# A minibinder against SH3 domain-binding glutamic acid-rich-like protein

Target, the amniote SH3 domain-binding glutamic acid-rich-like protein: MVIRVYIASSSGSTAIKKKQQDVLGFLEANKIGFEEKDIAANEENRKWMRENVPEESRPATGNPLPPQIFNECQYRGDYDAFFEARENNAVYAFLGLTAPPGSKEAQALAQQQA

Starting binder, a helical design of 75 residues: QSREEERRRYVRRMREALEENRGRLSERDRRDIESFIVYYELGDIRDPEEALRIIERQFPGFPEAREMLREVFEQ

The site on the target is built largely from loops. One carries Ser11, Gly12 and Ser13; another runs from Pro59 to Pro66 and offers backbone groups alongside the nonpolar Leu65. Target Ile39 and Ala40 form a hydrophobic patch near a helix bearing the positively charged Arg46 and Arg50.

The binder meets this surface mainly through its second helix, from Asp32 to Leu42, and its Asp44, in the following loop, forms salt bridges with those target arginines. Each candidate is made from, and compared with, the best design so far, called the parent sequence. Every structure here is predicted, and every outcome is inferred from those predictions without any measurement.

## Serine 35 to aspartate

Mutating binder serine 35 to aspartate has a strongly negative predicted effect. Ser35, in the second helix, hydrogen-bonds to the backbone of target Asn63 and rests against target Leu65. With aspartate, the binder cannot be placed reliably. A carboxylate is costly to strip of water, and probably substitutes poorly for a small hydroxyl beside a nonpolar residue.

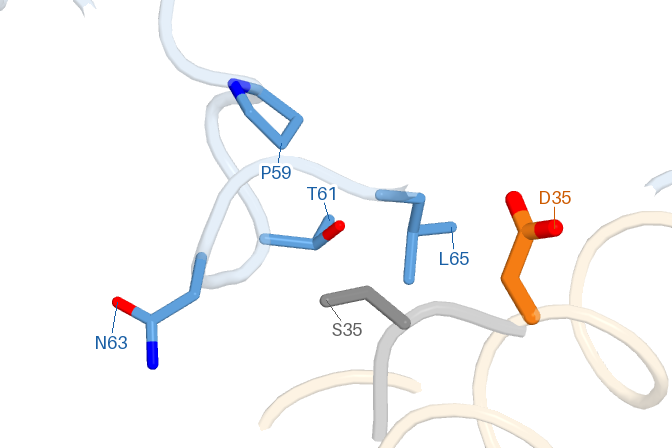
Binder serine 35 (gray) to aspartate (orange), with target Pro59, Thr61, Asn63 and Leu65 in blue. Only one of the repeated predictions is pictured each time, with dashes for its possible hydrogen bonds; the text counts only contacts that most of the models share.

## Arginine 15 to serine, aspartate 32 to isoleucine, tyrosine 39 to threonine

This candidate changes binder arginine 15 to serine, aspartate 32 to isoleucine and tyrosine 39 to threonine, and the predicted effect is strongly negative. In the parent sequence, Arg15 lies against target Gly12 and Ser13, Asp32 against target Ala60 and Thr61, and Tyr39 against target Arg46, Arg50 and Asn63. No dependable complex emerges, and the loss cannot be assigned to any one mutation.

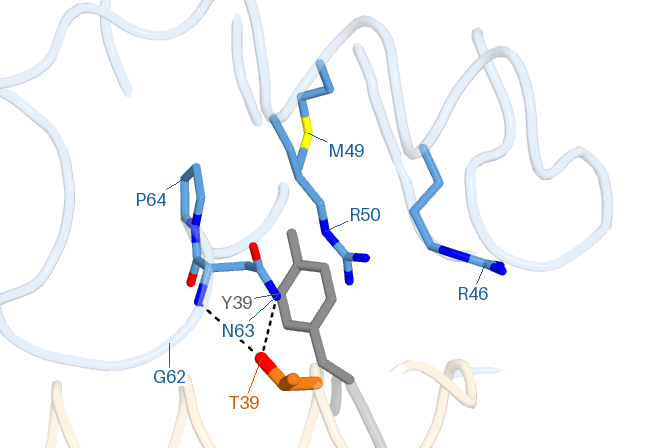
Binder tyrosine 39 to threonine, with target Arg46, Arg50, Asn63 and Pro64.

## Aspartate 32 to proline

For binder aspartate 32 to proline, the predicted effect is positive. Asp32 hydrogen-bonds to the backbone of target Ala60; proline gives up that bond and sits against target Pro59 and Thr61. Elsewhere, the backbone of binder Gln58 gains a hydrogen bond to target Thr61, and binder Phe62 meets target Ala60. A compact nonpolar ring may suit this proline-containing loop better than a charge does. Pro32 is carried forward.

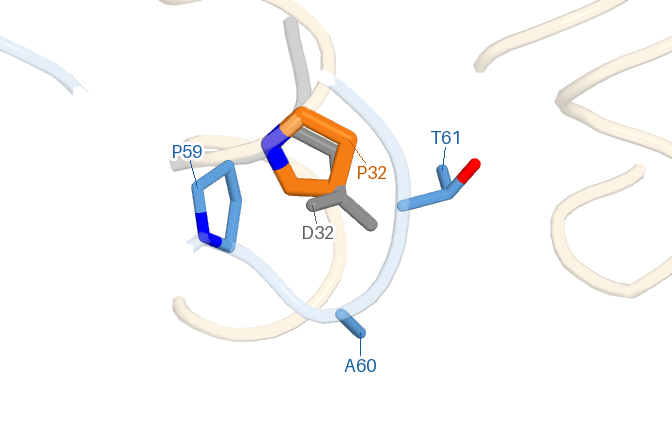
Binder aspartate 32 to proline, with target Pro59, Ala60 and Thr61.

## Arginine 15 to phenylalanine

Changing arginine 15 to phenylalanine, in the binder's first helix, has a positive predicted effect. In the parent sequence Arg15 now touches only target Gly12, whereas Phe15 covers Ser13 too, plausibly because these small residues leave room for a flat ring. Binder Arg31 also gains a salt bridge to target Asp78, while binder Pro32 leaves target Thr61 and binder Phe62 leaves that same loop. Phe15 joins the parent sequence.

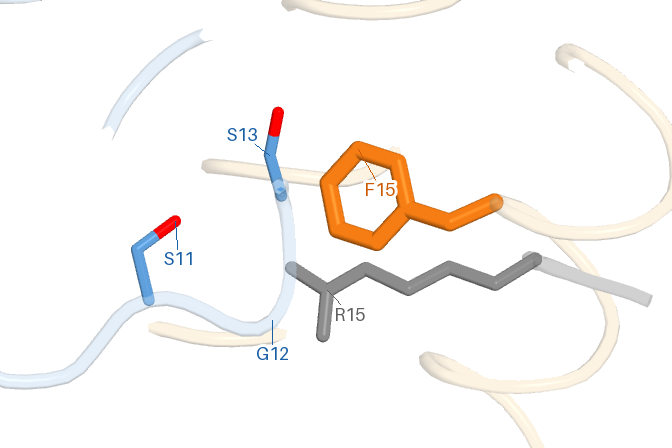
Binder arginine 15 to phenylalanine, with target Ser11, Gly12 and Ser13.

## Arginine 31 to aspartate

The predicted effect of binder arginine 31 to aspartate is negative. Arg31, in the second helix, touches target Pro59 and pairs with target Asp78. Aspartate keeps the Pro59 contact and adds target Leu65, while binder Pro32 and Phe62 return to target Thr61. The salt bridge is lost, however, and the extra packing apparently does not repay the charge reversal.

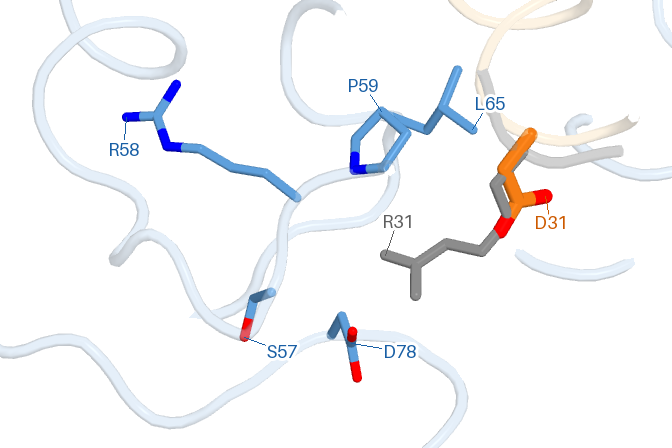
Binder arginine 31 to aspartate, with target Pro59, Leu65 and Asp78.

## Glutamine 58 to arginine

In the binder's third helix, glutamine 58 to arginine gives a large negative predicted effect. Gln58 hydrogen-bonds to target Thr61 through its backbone, and the candidate has no trustworthy placement on the target. Arginine has the same backbone, so this contact does not explain the result.

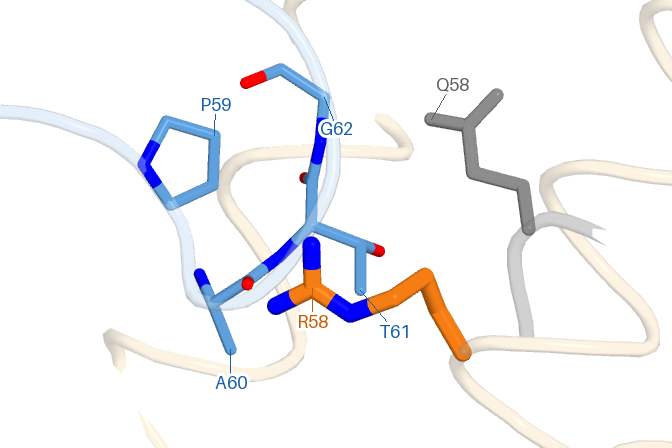
Binder glutamine 58 to arginine, overlaid on the earlier design's pose, with target Pro59 to Gly62.

## Proline 32 to glutamate

Binder proline 32 to glutamate is negative in its predicted effect. Pro32 touches only target Pro59. Glutamate extends along target Pro59, Ala60 and Thr61, hydrogen-bonding to Thr61 and to the loop's backbone from Ala60 to Gly62. Meanwhile, binder Arg31 loses its salt bridge to target Asp78. That loss, or the cost of immobilizing a flexible charged side chain, may outweigh the new bonds.

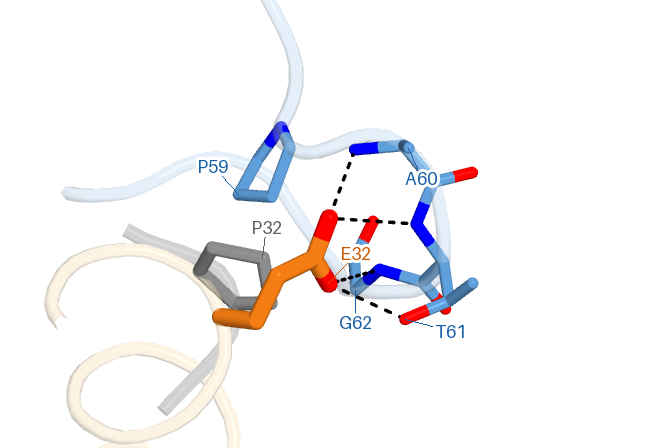
Binder proline 32 to glutamate, with target Pro59, Ala60, Thr61 and Gly62.

## Serine 35 to isoleucine

With binder serine 35 to isoleucine, the predicted effect is strongly negative. Isoleucine might seem a natural partner for target Leu65, but its side chain cannot hydrogen-bond to the backbone of target Asn63, and the modelled complex becomes uncertain. Together with the aspartate result, this suggests a position suited to a small, neutral hydroxyl.

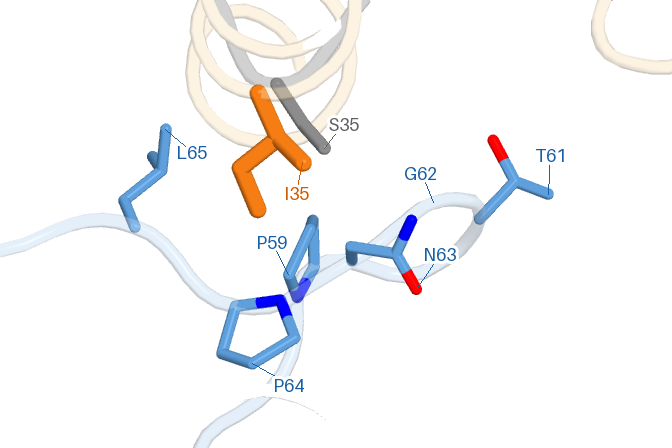
Binder serine 35 to isoleucine, overlaid on the earlier design's pose, with target Asn63, Pro64 and Leu65.

## Leucine 42 to glutamine

Mutating binder leucine 42 to glutamine brings a large negative predicted effect. Leu42, near the end of the second helix, nestles against target Ile39, Ala40 and Arg46. Glutamine yields no reliable arrangement of the two proteins, probably because its polar amide is a poor match for this largely hydrocarbon surface.

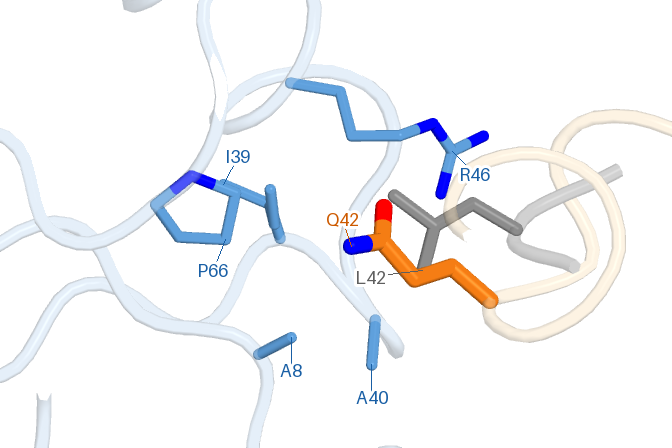
Binder leucine 42 to glutamine, with target Ala8, Ile39, Ala40, Arg46 and Pro66.

## Tyrosine 39 to phenylalanine

The predicted effect of binder tyrosine 39 to phenylalanine is strongly negative. The ring still lies against target Arg46, Arg50 and Asn63, but the hydrogen bond to the backbone of target Pro64 disappears, and binder Arg31 loses contact with target Pro59. Since only the hydroxyl is removed, its bond appears to be an important anchor.

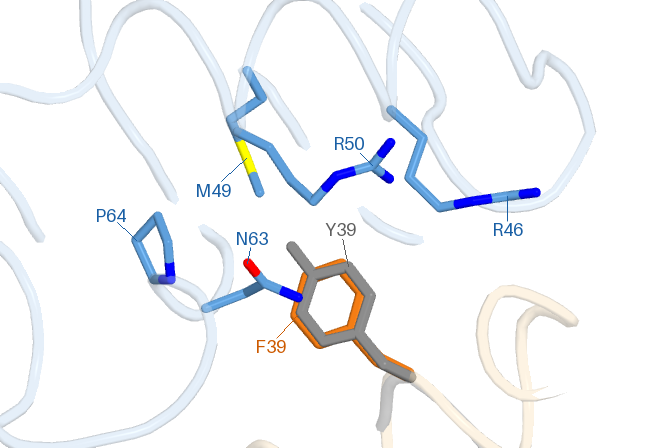
Binder tyrosine 39 to phenylalanine, with target Arg46, Arg50, Asn63 and Pro64.

## Phenylalanine 15 to alanine, arginine 31 to asparagine, leucine 42 to phenylalanine

Together, binder phenylalanine 15 to alanine, arginine 31 to asparagine and leucine 42 to phenylalanine have a strongly negative predicted effect. They remove the ring over target Gly12 and Ser13, remove the charge paired with target Asp78, and enlarge the side chain facing target Ile39 and Ala40. The binder's position is left in doubt, and the contributions cannot be separated.

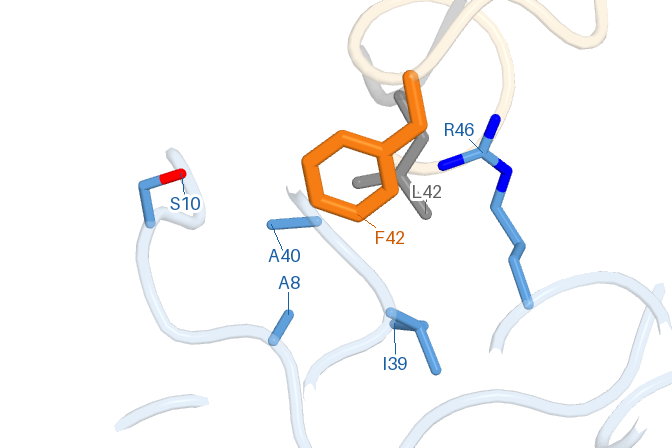
Binder leucine 42 to phenylalanine, with target Ala8, Ser10, Ile39, Ala40 and Arg46.

## Proline 32 to glutamine

For binder proline 32 to glutamine, the predicted effect is large and negative. Glutamine trades packing against target Pro59 for a hydrogen bond to target Thr61, and binder Arg31 loses both target Pro59 and Asp78. Aspartate, glutamate and glutamine all hydrogen-bond to this loop, yet all trail proline, whose rigidity may help position its part of the helix.

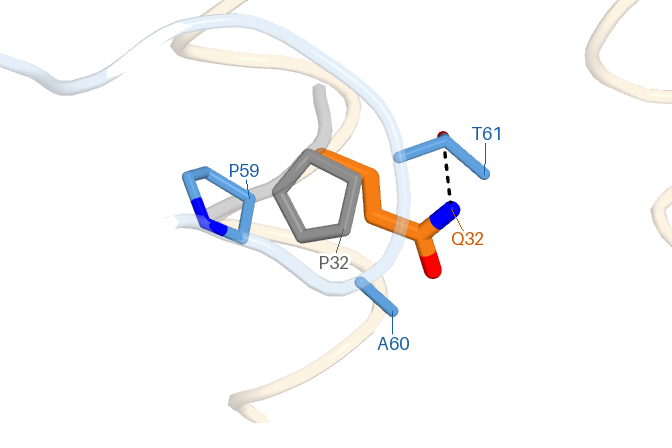
Binder proline 32 to glutamine, with target Pro59, Ala60 and Thr61.

## Glutamate 34 to lysine

Changing binder glutamate 34 to lysine has a strongly negative predicted effect. From the second helix, Glu34 hydrogen-bonds to target Ser13 and leans on target Ile16 and Leu65. With lysine, no convincing complex is found. Its amine cannot accept a hydrogen bond as the carboxylate can, and may be repelled by nearby target Lys19.

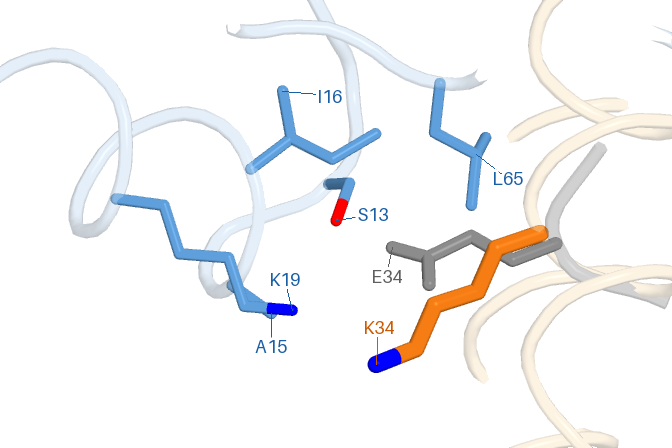
Binder glutamate 34 to lysine, overlaid on the earlier design's pose, with target Ser13, Ile16, Lys19 and Leu65.

## Leucine 42 to tryptophan, glutamine 58 to arginine, proline 60 to alanine

This candidate combines binder leucine 42 to tryptophan, glutamine 58 to arginine and proline 60 to alanine, and the predicted effect is positive. Trp42 retains leucine's packing against target Ile39, Ala40 and Arg46 and extends to target Ala8 and Pro66. It also hydrogen-bonds to the backbone of target Ser10, while its own backbone bonds to target Arg46. An indole offers both a broad nonpolar face and a hydrogen-bond donor, which seems to suit this patch.

Binder Arg58 rests on target Gly62 in place of the earlier bond to Thr61, and binder position 60, in a loop, has no lasting contact before or after. Binder Val38 moves from target Leu65 to Ile16, while binder Arg31 gains target Leu65 and gives up Asp78.

Tryptophan is a plausible source of the gain, particularly as Arg58 alone is unfavorable, but no candidate isolates it. All three mutations enter the parent sequence.

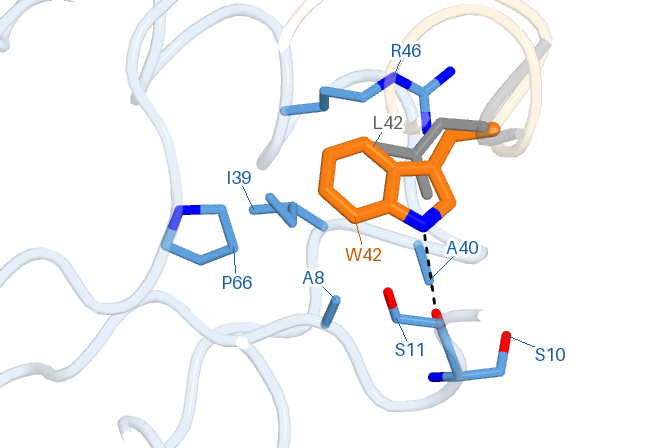
Binder leucine 42 to tryptophan, with target Ala8, Ser10, Ile39, Ala40, Arg46 and Pro66.

## Arginine 46 to lysine

The predicted effect of changing the binder's own arginine 46 to lysine is essentially neutral. Neither side chain at this loop position engages the target consistently, and the charge is conserved. The parent sequence keeps arginine.

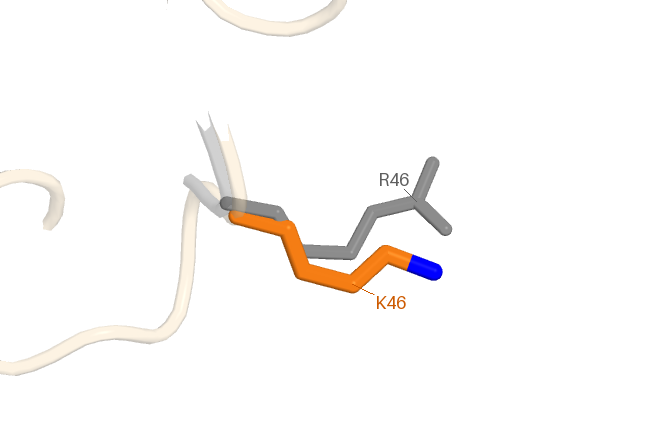
Binder arginine 46 to lysine, with no target residue near enough to be drawn.

## Arginine 31 to aspartate, arginine 46 to lysine, glutamate 64 to isoleucine

Combining binder arginine 31 to aspartate, arginine 46 to lysine and glutamate 64 to isoleucine gives a strongly negative predicted effect. In the parent sequence, Arg31 now pairs with target Asp80 and touches target Leu65, although it lies close to the like charge of target Lys19. Asp31 pairs with that lysine instead, and the binder shifts.

Binder Glu27 loses its own salt bridge to target Lys19, binder Pro32 leaves target Pro59, and binder Glu34 leaves target Ile16. New contacts from binder Glu34 to target Ala15 and from binder Tyr39 to target Thr61 apparently do not compensate. Binder positions 46 and 64, the latter in the fourth helix, make no persistent target contact in either design.

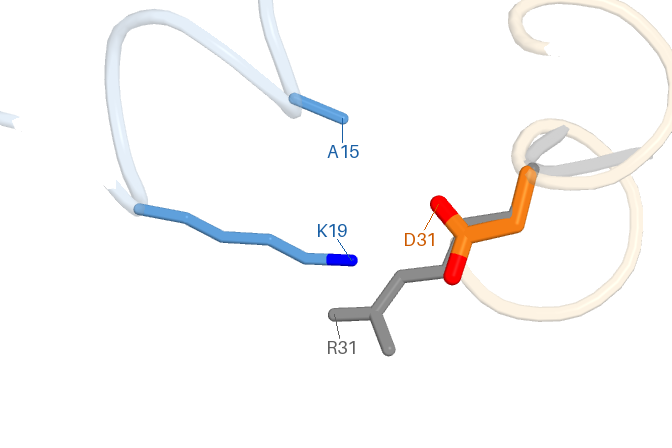
Binder arginine 31 to aspartate, with the old binder overlaid on the new pose beside target Ala15 and Lys19.

## Arginine 31 to aspartate in the Trp42 parent sequence

Made alone in the current parent sequence, arginine 31 to aspartate has a large negative predicted effect. The contacts with target Asp80 and Leu65 vanish, and Asp31 only grazes target Ala15. The binder shifts again, its Glu27, Pro32 and Glu34 losing the same contacts, although its Tyr39 and Asp44 gain hydrogen bonds to target Asn63. This mutation is thus enough to disturb the modelled interface, and probably accounts for much of the preceding result.

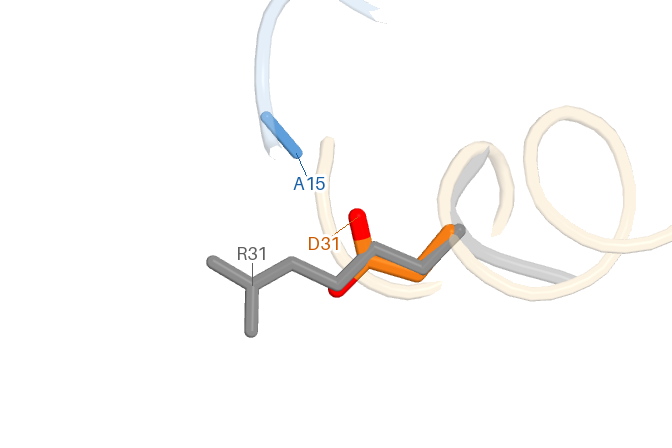
Binder arginine 31 to aspartate, with the old binder overlaid on the new pose beside target Ala15.

## The resulting design

The best design overall has the sequence: QSREEERRRYVRRMFEALEENRGRLSERDRRPIESFIVYYEWGDIRDPEEALRIIERRFAGFPEAREMLREVFEQ

It carries arginine 15 to phenylalanine, aspartate 32 to proline, leucine 42 to tryptophan, glutamine 58 to arginine and proline 60 to alanine. Relative to the starting binder, their combined predicted effect is strongly positive, and the interface is modelled with confidence.

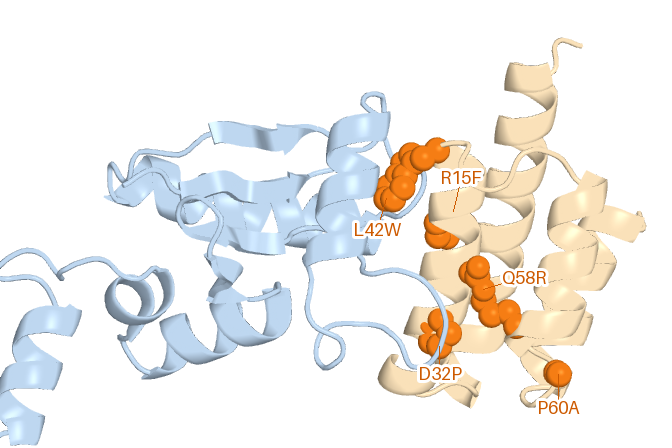
The final complex, with the target pale blue, the binder pale orange and the side chains that differ from the start as orange spheres.

## What the target asks of a binder

The predictions favor a helix that anchors to the target's loop backbone through hydroxyl groups: a small serine at binder position 35 for target Asn63, and a tyrosine at 39 for target Pro64. Around these they favor rings, with binder Phe15 over target Gly12 and Ser13 and binder Pro32 against target Pro59. Binder position 42 appears to need a hydrophobic side chain for target Ile39 and Ala40, with tryptophan supported only in combination with Arg58 and Ala60.

Among the charged positions, the predictions favor binder Arg31 within reach of a target aspartate, and binder Glu34 beside target Ser13. Binder Glu27 and Asp44 complement the target's Lys19 and its Arg46 and Arg50, respectively, though neither is tested by mutation.

The binder changes to avoid, on these predictions, are charge reversal at 31 or 34, bulk or charge at 35, loss of the hydroxyl at 39, a polar amide at 42, and flexible polar side chains at 32, even when they add hydrogen bonds.